Designing a minibinder against human Roundabout homolog 1

Target, from human Roundabout homolog 1: GSSGSSGPPVIRQGPVNQTVAVDGTFVLSCVATGSPVPTILWRKDGVLVSTQDSRIKQLENGVLQIRYAKLGDTGRYTCIASTPSGEATWSAYIEVQEFGVPVQPPRPTDPNLIPSAP

Starting binder: LKRIEVEEGNYRFILRPVEDDLFLIFIDKKENKKWIPVFVYNGESETLGPAKNGYIPKNEEEQFKKLSEEGKKLYRIAKRIAEEKIEELLQ

In silico complex, binder last:
Amino acid sequence: GSSGSSGPPVIRQGPVNQTVAVDGTFVLSCVATGSPVPTILWRKDGVLVSTQDSRIKQLENGVLQIRYAKLGDTGRYTCIASTPSGEATWSAYIEVQEFGVPVQPPRPTDPNLIPSAP
Amino acid sequence: LKRIEVEEGNYRFILRPVEDDLFLIFIDKKENKKWIPVFVYNGESETLGPAKNGYIPKNEEEQFKKLSEEGKKLYRIAKRIAEEKIEELLQ
Repeated sequence: GSSGSSGPPVIRQGPVNQTVAVDGTFVLSCVATGSPVPTILWRKDGVLVSTQDSRIKQLENGVLQIRYAKLGDTGRYTCIASTPSGEATWSAYIEVQEFGVPVQPPRPTDPNLIPSAP
Repeated sequence: LKRIEVEEGNYRFILRPVEDDLFLIFIDKKENKKWIPVFVYNGESETLGPAKNGYIPKNEEEQFKKLSEEGKKLYRIAKRIAEEKIEELLQ
């Protein structure tokens, strides 16, 4: 047809859960295949990640890099790979911690729980 | 999923929703009777990024100034199409 050579995306390698230190640098990878090459977008807790914050960069290969990590960078990050034919998503949870502060219990890790639930 | 295709000159603009509250416009250029992806317009940030490597810039004013003349033309067309078609797409 007239639609050209678009195909459904597949994410081959998505972001992984990480615990990172305040002021650290972390990266989130999203490797997707498709025809045409998929467009990569990132959301944090349902909101598109903005590069207005100079600490946050989306690289041309789809990698999201965050420098000088802050406690507020904690959250669920979703890679969205899109083509004209469809999309695929892959999520991971990133926890940013201060080391050496008064003890707070770490958030429980449960593969079946969504981070927004206590 | 619903999608809208608009053809203008040697380009086509394919609008489709992504998730519940985002849409993209995929922009293809016609070359030798084939459609070649050239740009993607992000309906949320109102920015135009290159189709290859699959990323979309986030800073619309700074990004616009760095676009080629073709990119600026396509950005203006994509923005007009978005304004004209978005309600139809999301209904």

Every structure and outcome here is computed rather than measured, with effects judged by comparing predicted interfaces.

Trial 1. The binder gets R16Q and N59Q. R16, on its second strand, forms a salt bridge with target E87, hydrogen bonds to the P84 backbone and lies against P84 and G86; loop residue N59 has no lasting contact. Scoring places the variant far below the starting design. No reliable binding pose emerges. Glutamine lacks arginine's charge and reach, so R16Q is the likelier cause, though it is not tested alone.

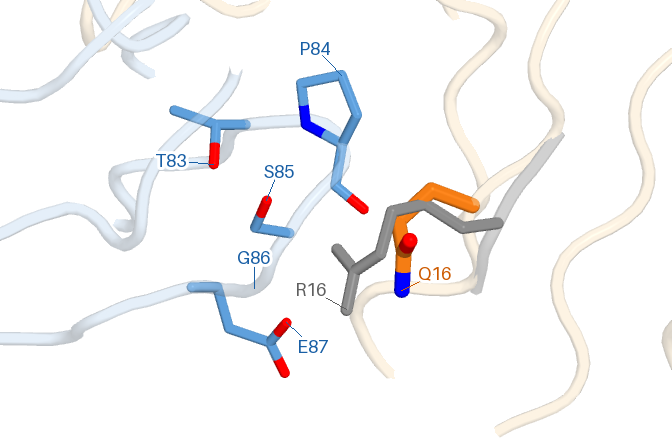
R16Q overlaid on the earlier pose near target P84, G86 and E87, with the old side chain gray, the new one orange and target residues blue. Only one of the repeated predictions is pictured each time, with dashes for its possible hydrogen bonds; a bond that most other predictions lack is treated as absent in the text.

Trial 2. The substitutions are F26W and I56L. Binder F26, on the third strand, rests on target S82, T83 and P84, while loop residue I56 only grazes target L41 and Q58. With these changes, the binder is predicted to bind more strongly, and both carry forward. W26 covers the same patch with a larger ring, and L56 settles against target T39 and L41. Either could be improving the packing.

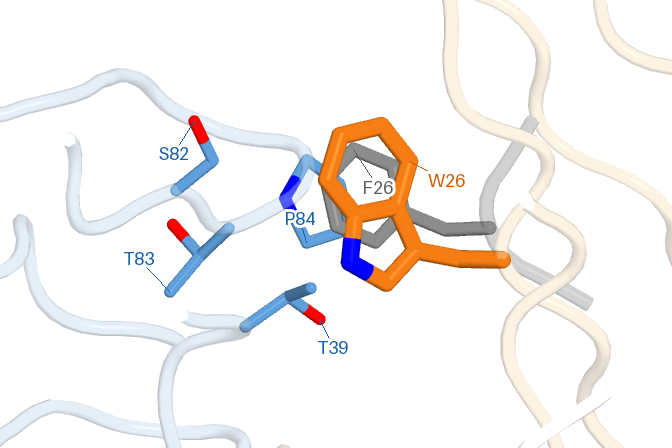
F26W beside target S82, T83 and P84.

Trial 3. This trial combines L22W, L24Y and G54I. On the binder's third strand, L22 brushes target R43 and L48, and L24 leans on target L41; loop residue G54 makes a backbone hydrogen bond with target I40. The variant's predicted affinity sinks far below the best design so far. The model cannot place it with confidence. All three side chains grow, so crowding is plausible.

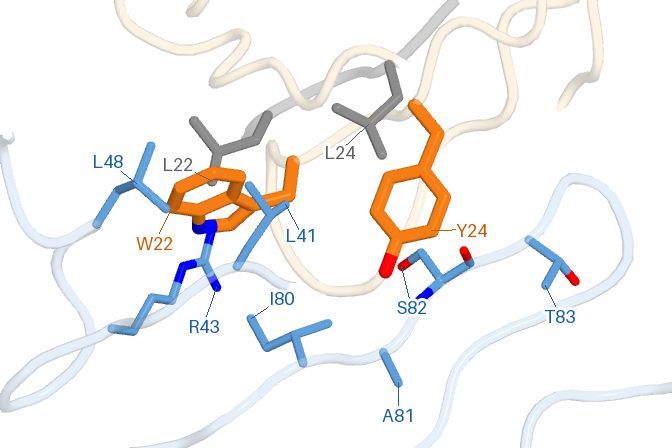
L24Y and L22W overlaid on the earlier pose near target L41, R43 and L48.

Trial 4. The binder takes L56K and K58E in one loop. L56 sits against target T39 and L41, and K58 just reaches target T51. Scoring puts the pair below the best design so far. Neither new residue keeps a stable contact, although binder V18 now meets target S82. Replacing leucine with a charged side chain probably gives up useful hydrophobic packing.

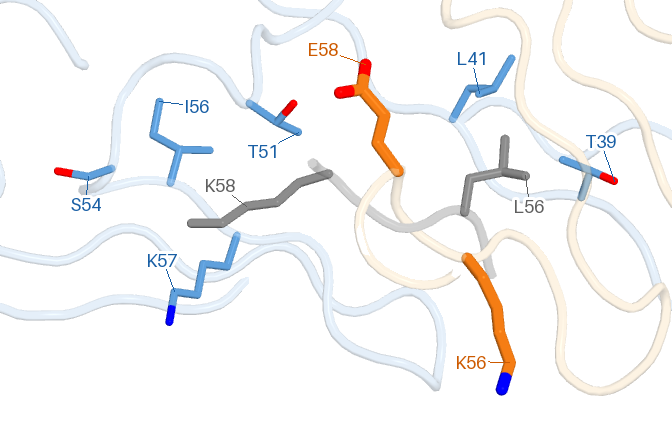
L56K and K58E near target T39, L41 and T51.

Trial 5. K58E appears again, with R3K and L48F. Binder R3, in a loop, hydrogen bonds to the backbone of target P84; L48, on the fifth strand, stays clear of the target; K58 grazes target T51. So edited, the binder is expected to bind more strongly, and all three substitutions are kept. K3 only brushes target P84, F48 remains off the interface, and E58 lightly touches target T51 and Q52. These contacts don't explain the gain, but it points to L56K as the problem in trial 4.

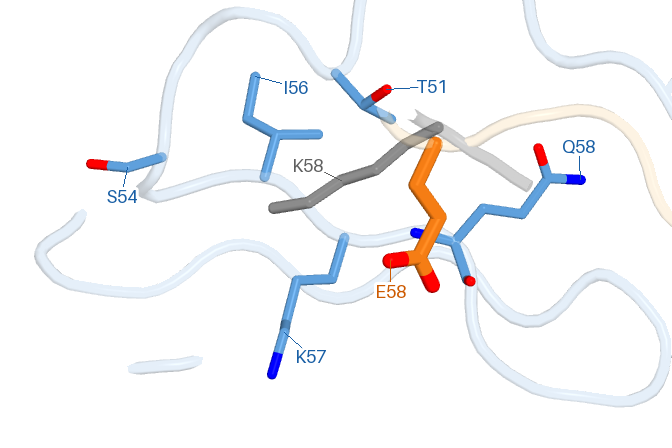
K58E near target T51 and Q58.

Trial 6. Next come L22I and L24E. Both binder leucines lie against target L41, and L24 also meets target T39. The variant's computed affinity falls far below the best design so far. No dependable pose is found. The likelier culprit is L24E, which would press a charge against a nonpolar side chain, though isoleucine's different shape may contribute.

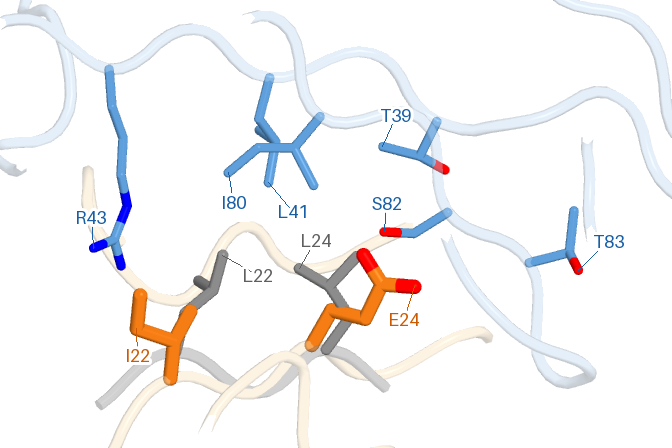
L24E and L22I overlaid on the earlier pose near target T39, L41 and R43.

Trial 7. The substitutions are I14A, E19I and G54E. On the binder's second strand, I14 rests on target P84, while E19 pairs with target R43 and touches I80; G54 skims target V37 through I40. Scoring leaves this variant far behind the best design so far. Its placement is uncertain. It shrinks a hydrophobic contact, removes a salt bridge and puts a side chain where there was none, any of which could hurt.

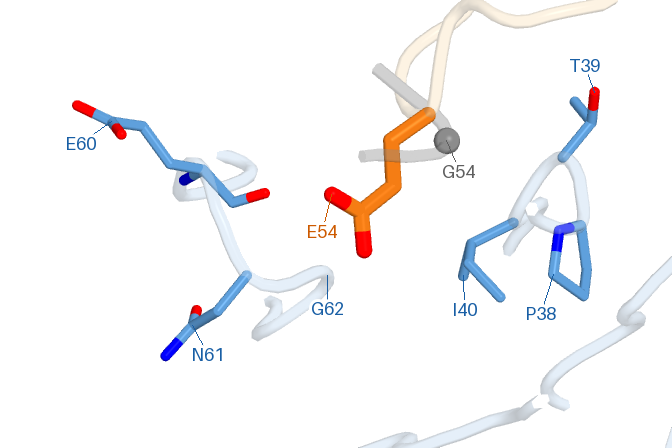
G54E near target T39, I40 and N61.

Trial 8. The binder receives L22E and E58S. L22 lies on target L41, and E58 has only glancing contact with target T51 and Q52. With this pair, it is predicted to bind more strongly, and both carry forward. E22 forms a salt bridge with target R43, and S58 fits against target T51. Binder D20 also pairs with R43, and binder R16 gains a hydrogen bond to target S82. Gathering acids around the target's arginine is a likely source of the gain.

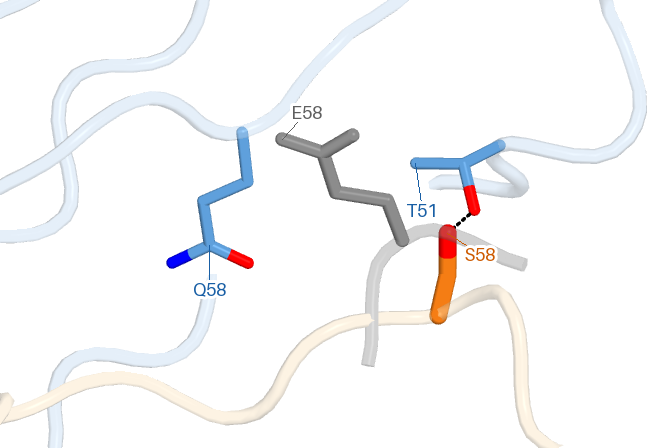
E58S beside target T51 and Q58.

Trial 9. This trial pairs T47E with G54N. Binder T47, on the fifth strand, has no regular contact, and G54 bonds backbone to backbone with target I40. The variant's predicted affinity drops below the best design so far. E47 grazes target T51. N54 keeps the backbone bond, touches target I40 and N61, and hydrogen bonds to the N61 and G62 backbones. However, binder D20 loses target R43 and binder Y55 loses target G62, so the added side chain may disturb more valuable contacts.

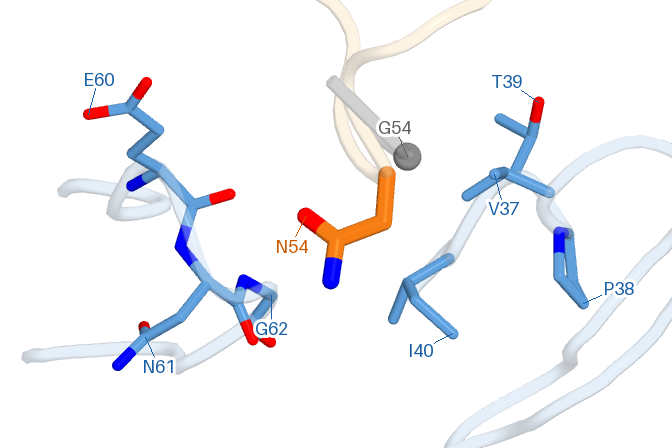
G54N among target I40, N61 and G62.

Trial 10. The substitutions are R16K, E19I and E22K. Binder R16 hydrogen bonds to target S82 and the backbones of T83, P84 and G86, and pairs with E87; binder E19 and E22 both pair with target R43. Scoring ranks the variant far below the best design so far. K16 keeps the salt bridge but, of those hydrogen bonds, only the one to T83. I19 meets target I80, and K22 brings a like charge near R43. Both the thinner network and the lost acids probably matter.

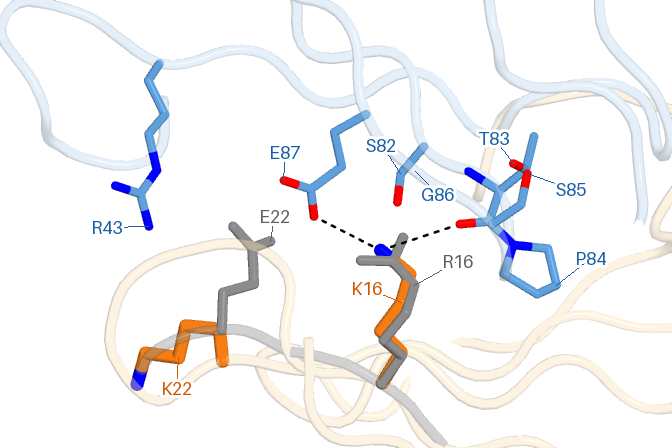
R16K and E22K near target R43, T83, P84 and E87.

Trial 11. The binder takes E22V, N42K and K52E. E22 pairs with target R43, N42 on the fourth strand brushes target L41, and loop residue K52 brushes target V37. With these changes, it is expected to bind far less strongly. V22 touches target L48, K42 still grazes L41, and E52 makes no lasting contact. The pose shifts, breaking the links from binder R16, D20 and G54 to target S82, R43 and I40, respectively. Losing the acid at 22 may loosen the whole arrangement.

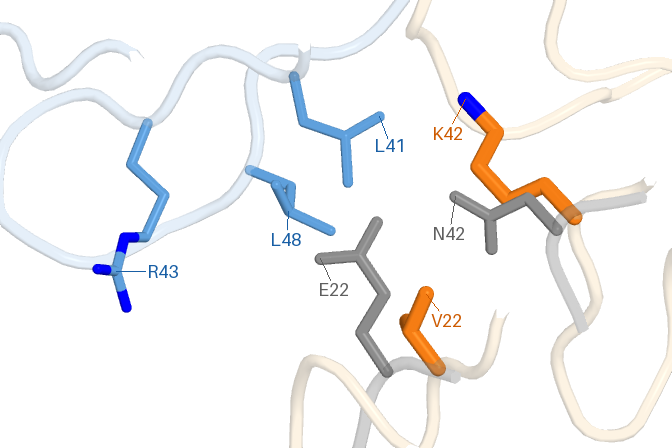
E22V and N42K near target L41, R43 and L48.

Trial 12. Here the substitutions are S58E and K73E. Binder S58 rests on target T51, and K73, on the second helix, is off the interface. The variant's predicted affinity stays about level with the best design so far, which is retained. E58 also rests on T51, and E73 stays off the target. Position 58 seems tolerant, which suggests that L22E supplied most of the gain in trial 8.

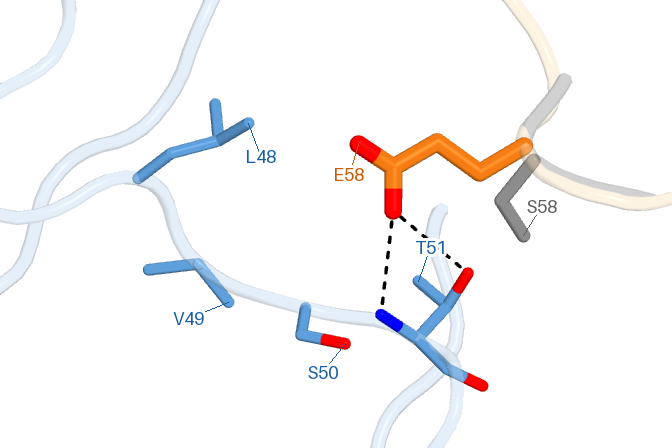
S58E beside target T51.

Trial 13. G54N returns, this time with E22L. Binder G54 holds its backbone bond to target I40, and E22 its salt bridge to target R43. Scoring places the pair far below the best design so far. L22 goes back to target L41. N54 keeps the backbone bond and touches target I40 and N61, while binder Y55 again loses target G62. The drop exceeds that in trial 9, consistent with an added cost for removing the acid.

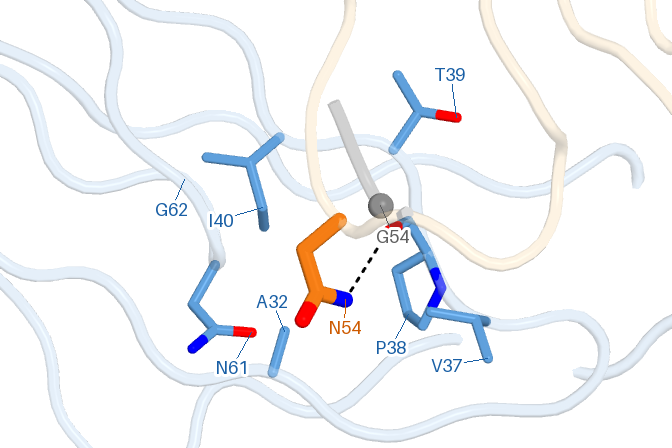
G54N near target I40, N61 and G62.

Trial 14. This trial combines K3R, K52S and Y55D, all in binder loops. K3 and K52 lightly touch target P84 and V37, respectively, while Y55 lies across target Q58, E60 and G62. So edited, the binder is predicted to bind far less strongly. No convincing pose results. Y55D is the main suspect, since it removes a broad ring and would put an acid near target E60.

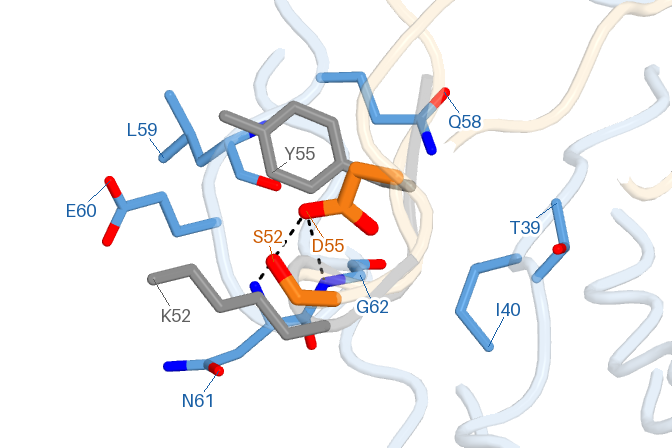
Y55D and K52S near target Q58, E60 and G62.

Trial 15. The substitutions are V18I, L24M and L56H. Binder V18, on the second strand, sits against target E87, while L24 and L56 both meet target T39. The variant's modelled affinity sinks far below the best design so far. M24 reaches target T39 and L41, but I18 only skims target I80, S82 and E87, and H56 leaves T39 to graze Q58. Binder R16 loses target S82, and binder Y55 loses target G62. As in trial 4, a more polar residue seems a poor fit at 56, though the others may share the blame.

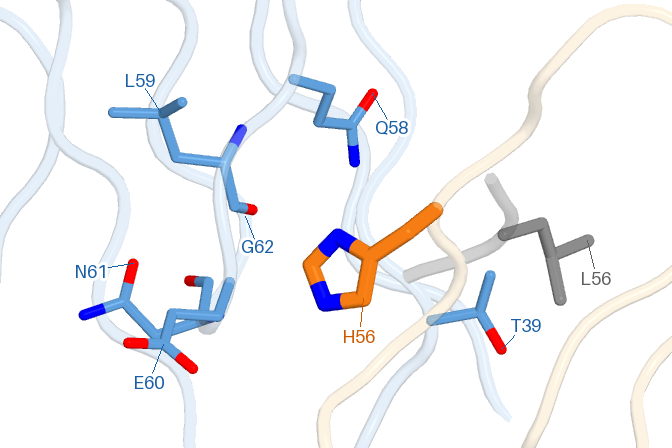
L56H near target T39 and Q58.

Trial 16. The binder gets R16L and Y55H. R16 holds its polar network from target S82 to E87, and Y55 covers target Q58, E60 and G62. Scoring puts the variant far below the best design so far. The model finds no trustworthy placement. Leucine's side chain can form neither hydrogen bonds nor a salt bridge, and histidine offers a smaller ring, so both contact patches may suffer.

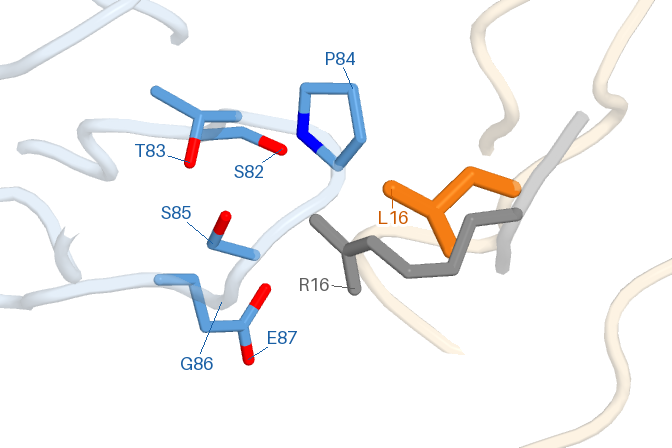
R16L near target S82, P84, G86 and E87.

Trial 17. Next are V18H and D20Y. Binder V18 touches target E87, and loop residue D20 pairs with target R43. With these substitutions, binding is predicted to be far weaker. H18 meets target G86 and hydrogen bonds to E87; Y20 contacts target I80 and T89 and bonds to R43 through its backbone. But the pose shifts, binder R16 loses its salt bridge to E87, and binder Y55 leaves target Q58 and G62. The larger side chains appear to displace better interactions.

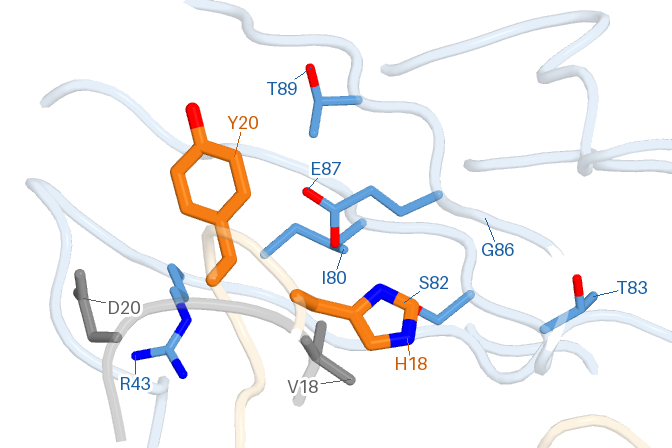
V18H and D20Y near target R43, I80, E87 and T89.

Trial 18. The substitutions are V18N and L24T. Binder V18 lies against target E87, and L24 against target T39. The variant's computed affinity falls far below the best design so far. It has no well-defined pose. Both changes make a nonpolar contact polar, which plausibly weakens the packing between the binder's strands and the target.

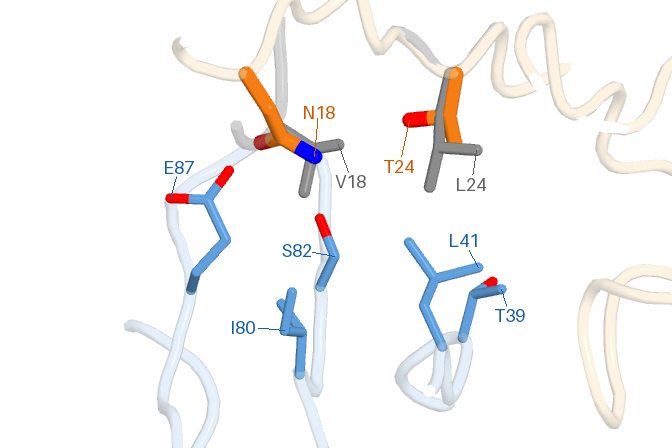
V18N and L24T overlaid on the earlier pose near target T39, L41 and E87.

The best design overall comes from trial 8 and carries R3K, L22E, F26W, L48F, I56L and K58S relative to the start. It is predicted to bind far better than the starting binder, with a confidently modelled interface.

Final binder: LKKIEVEEGNYRFILRPVEDDEFLIWIDKKENKKWIPVFVYNGESETFGPAKNGYLPSNEEEQFKKLSEEGKKLYRIAKRIAEEKIEELLQ

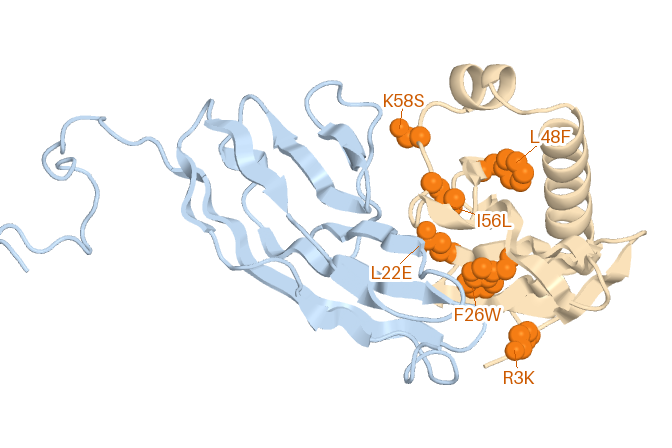
The whole final complex, with the target pale blue, the binder pale orange and side chains that differ from the start as orange spheres.

For this target, the predictions favor two charged anchors. One is arginine at binder position 16, which hydrogen bonds along target S82 to G86 and pairs with E87. The other is a group of acids, binder E19, D20, E22 and E44, around target R43.

Around these, they favor a large aromatic at binder 26 over target S82 to P84, valine at 18 against target E87, and leucines at 24 and 56 against target T39. Glycine suits binder 54, where the backbone bonds to target I40, and tyrosine suits 55, across target Q58, E60 and G62. Binder 58 accepts serine or glutamate.

The predictions argue against replacing binder R16 or Y55, removing the acids near target R43, putting polar residues at 18, 24 or 56, or adding a side chain at 54, even one that makes new contacts. Since substitutions were always tested in groups, each of these preferences is an inference.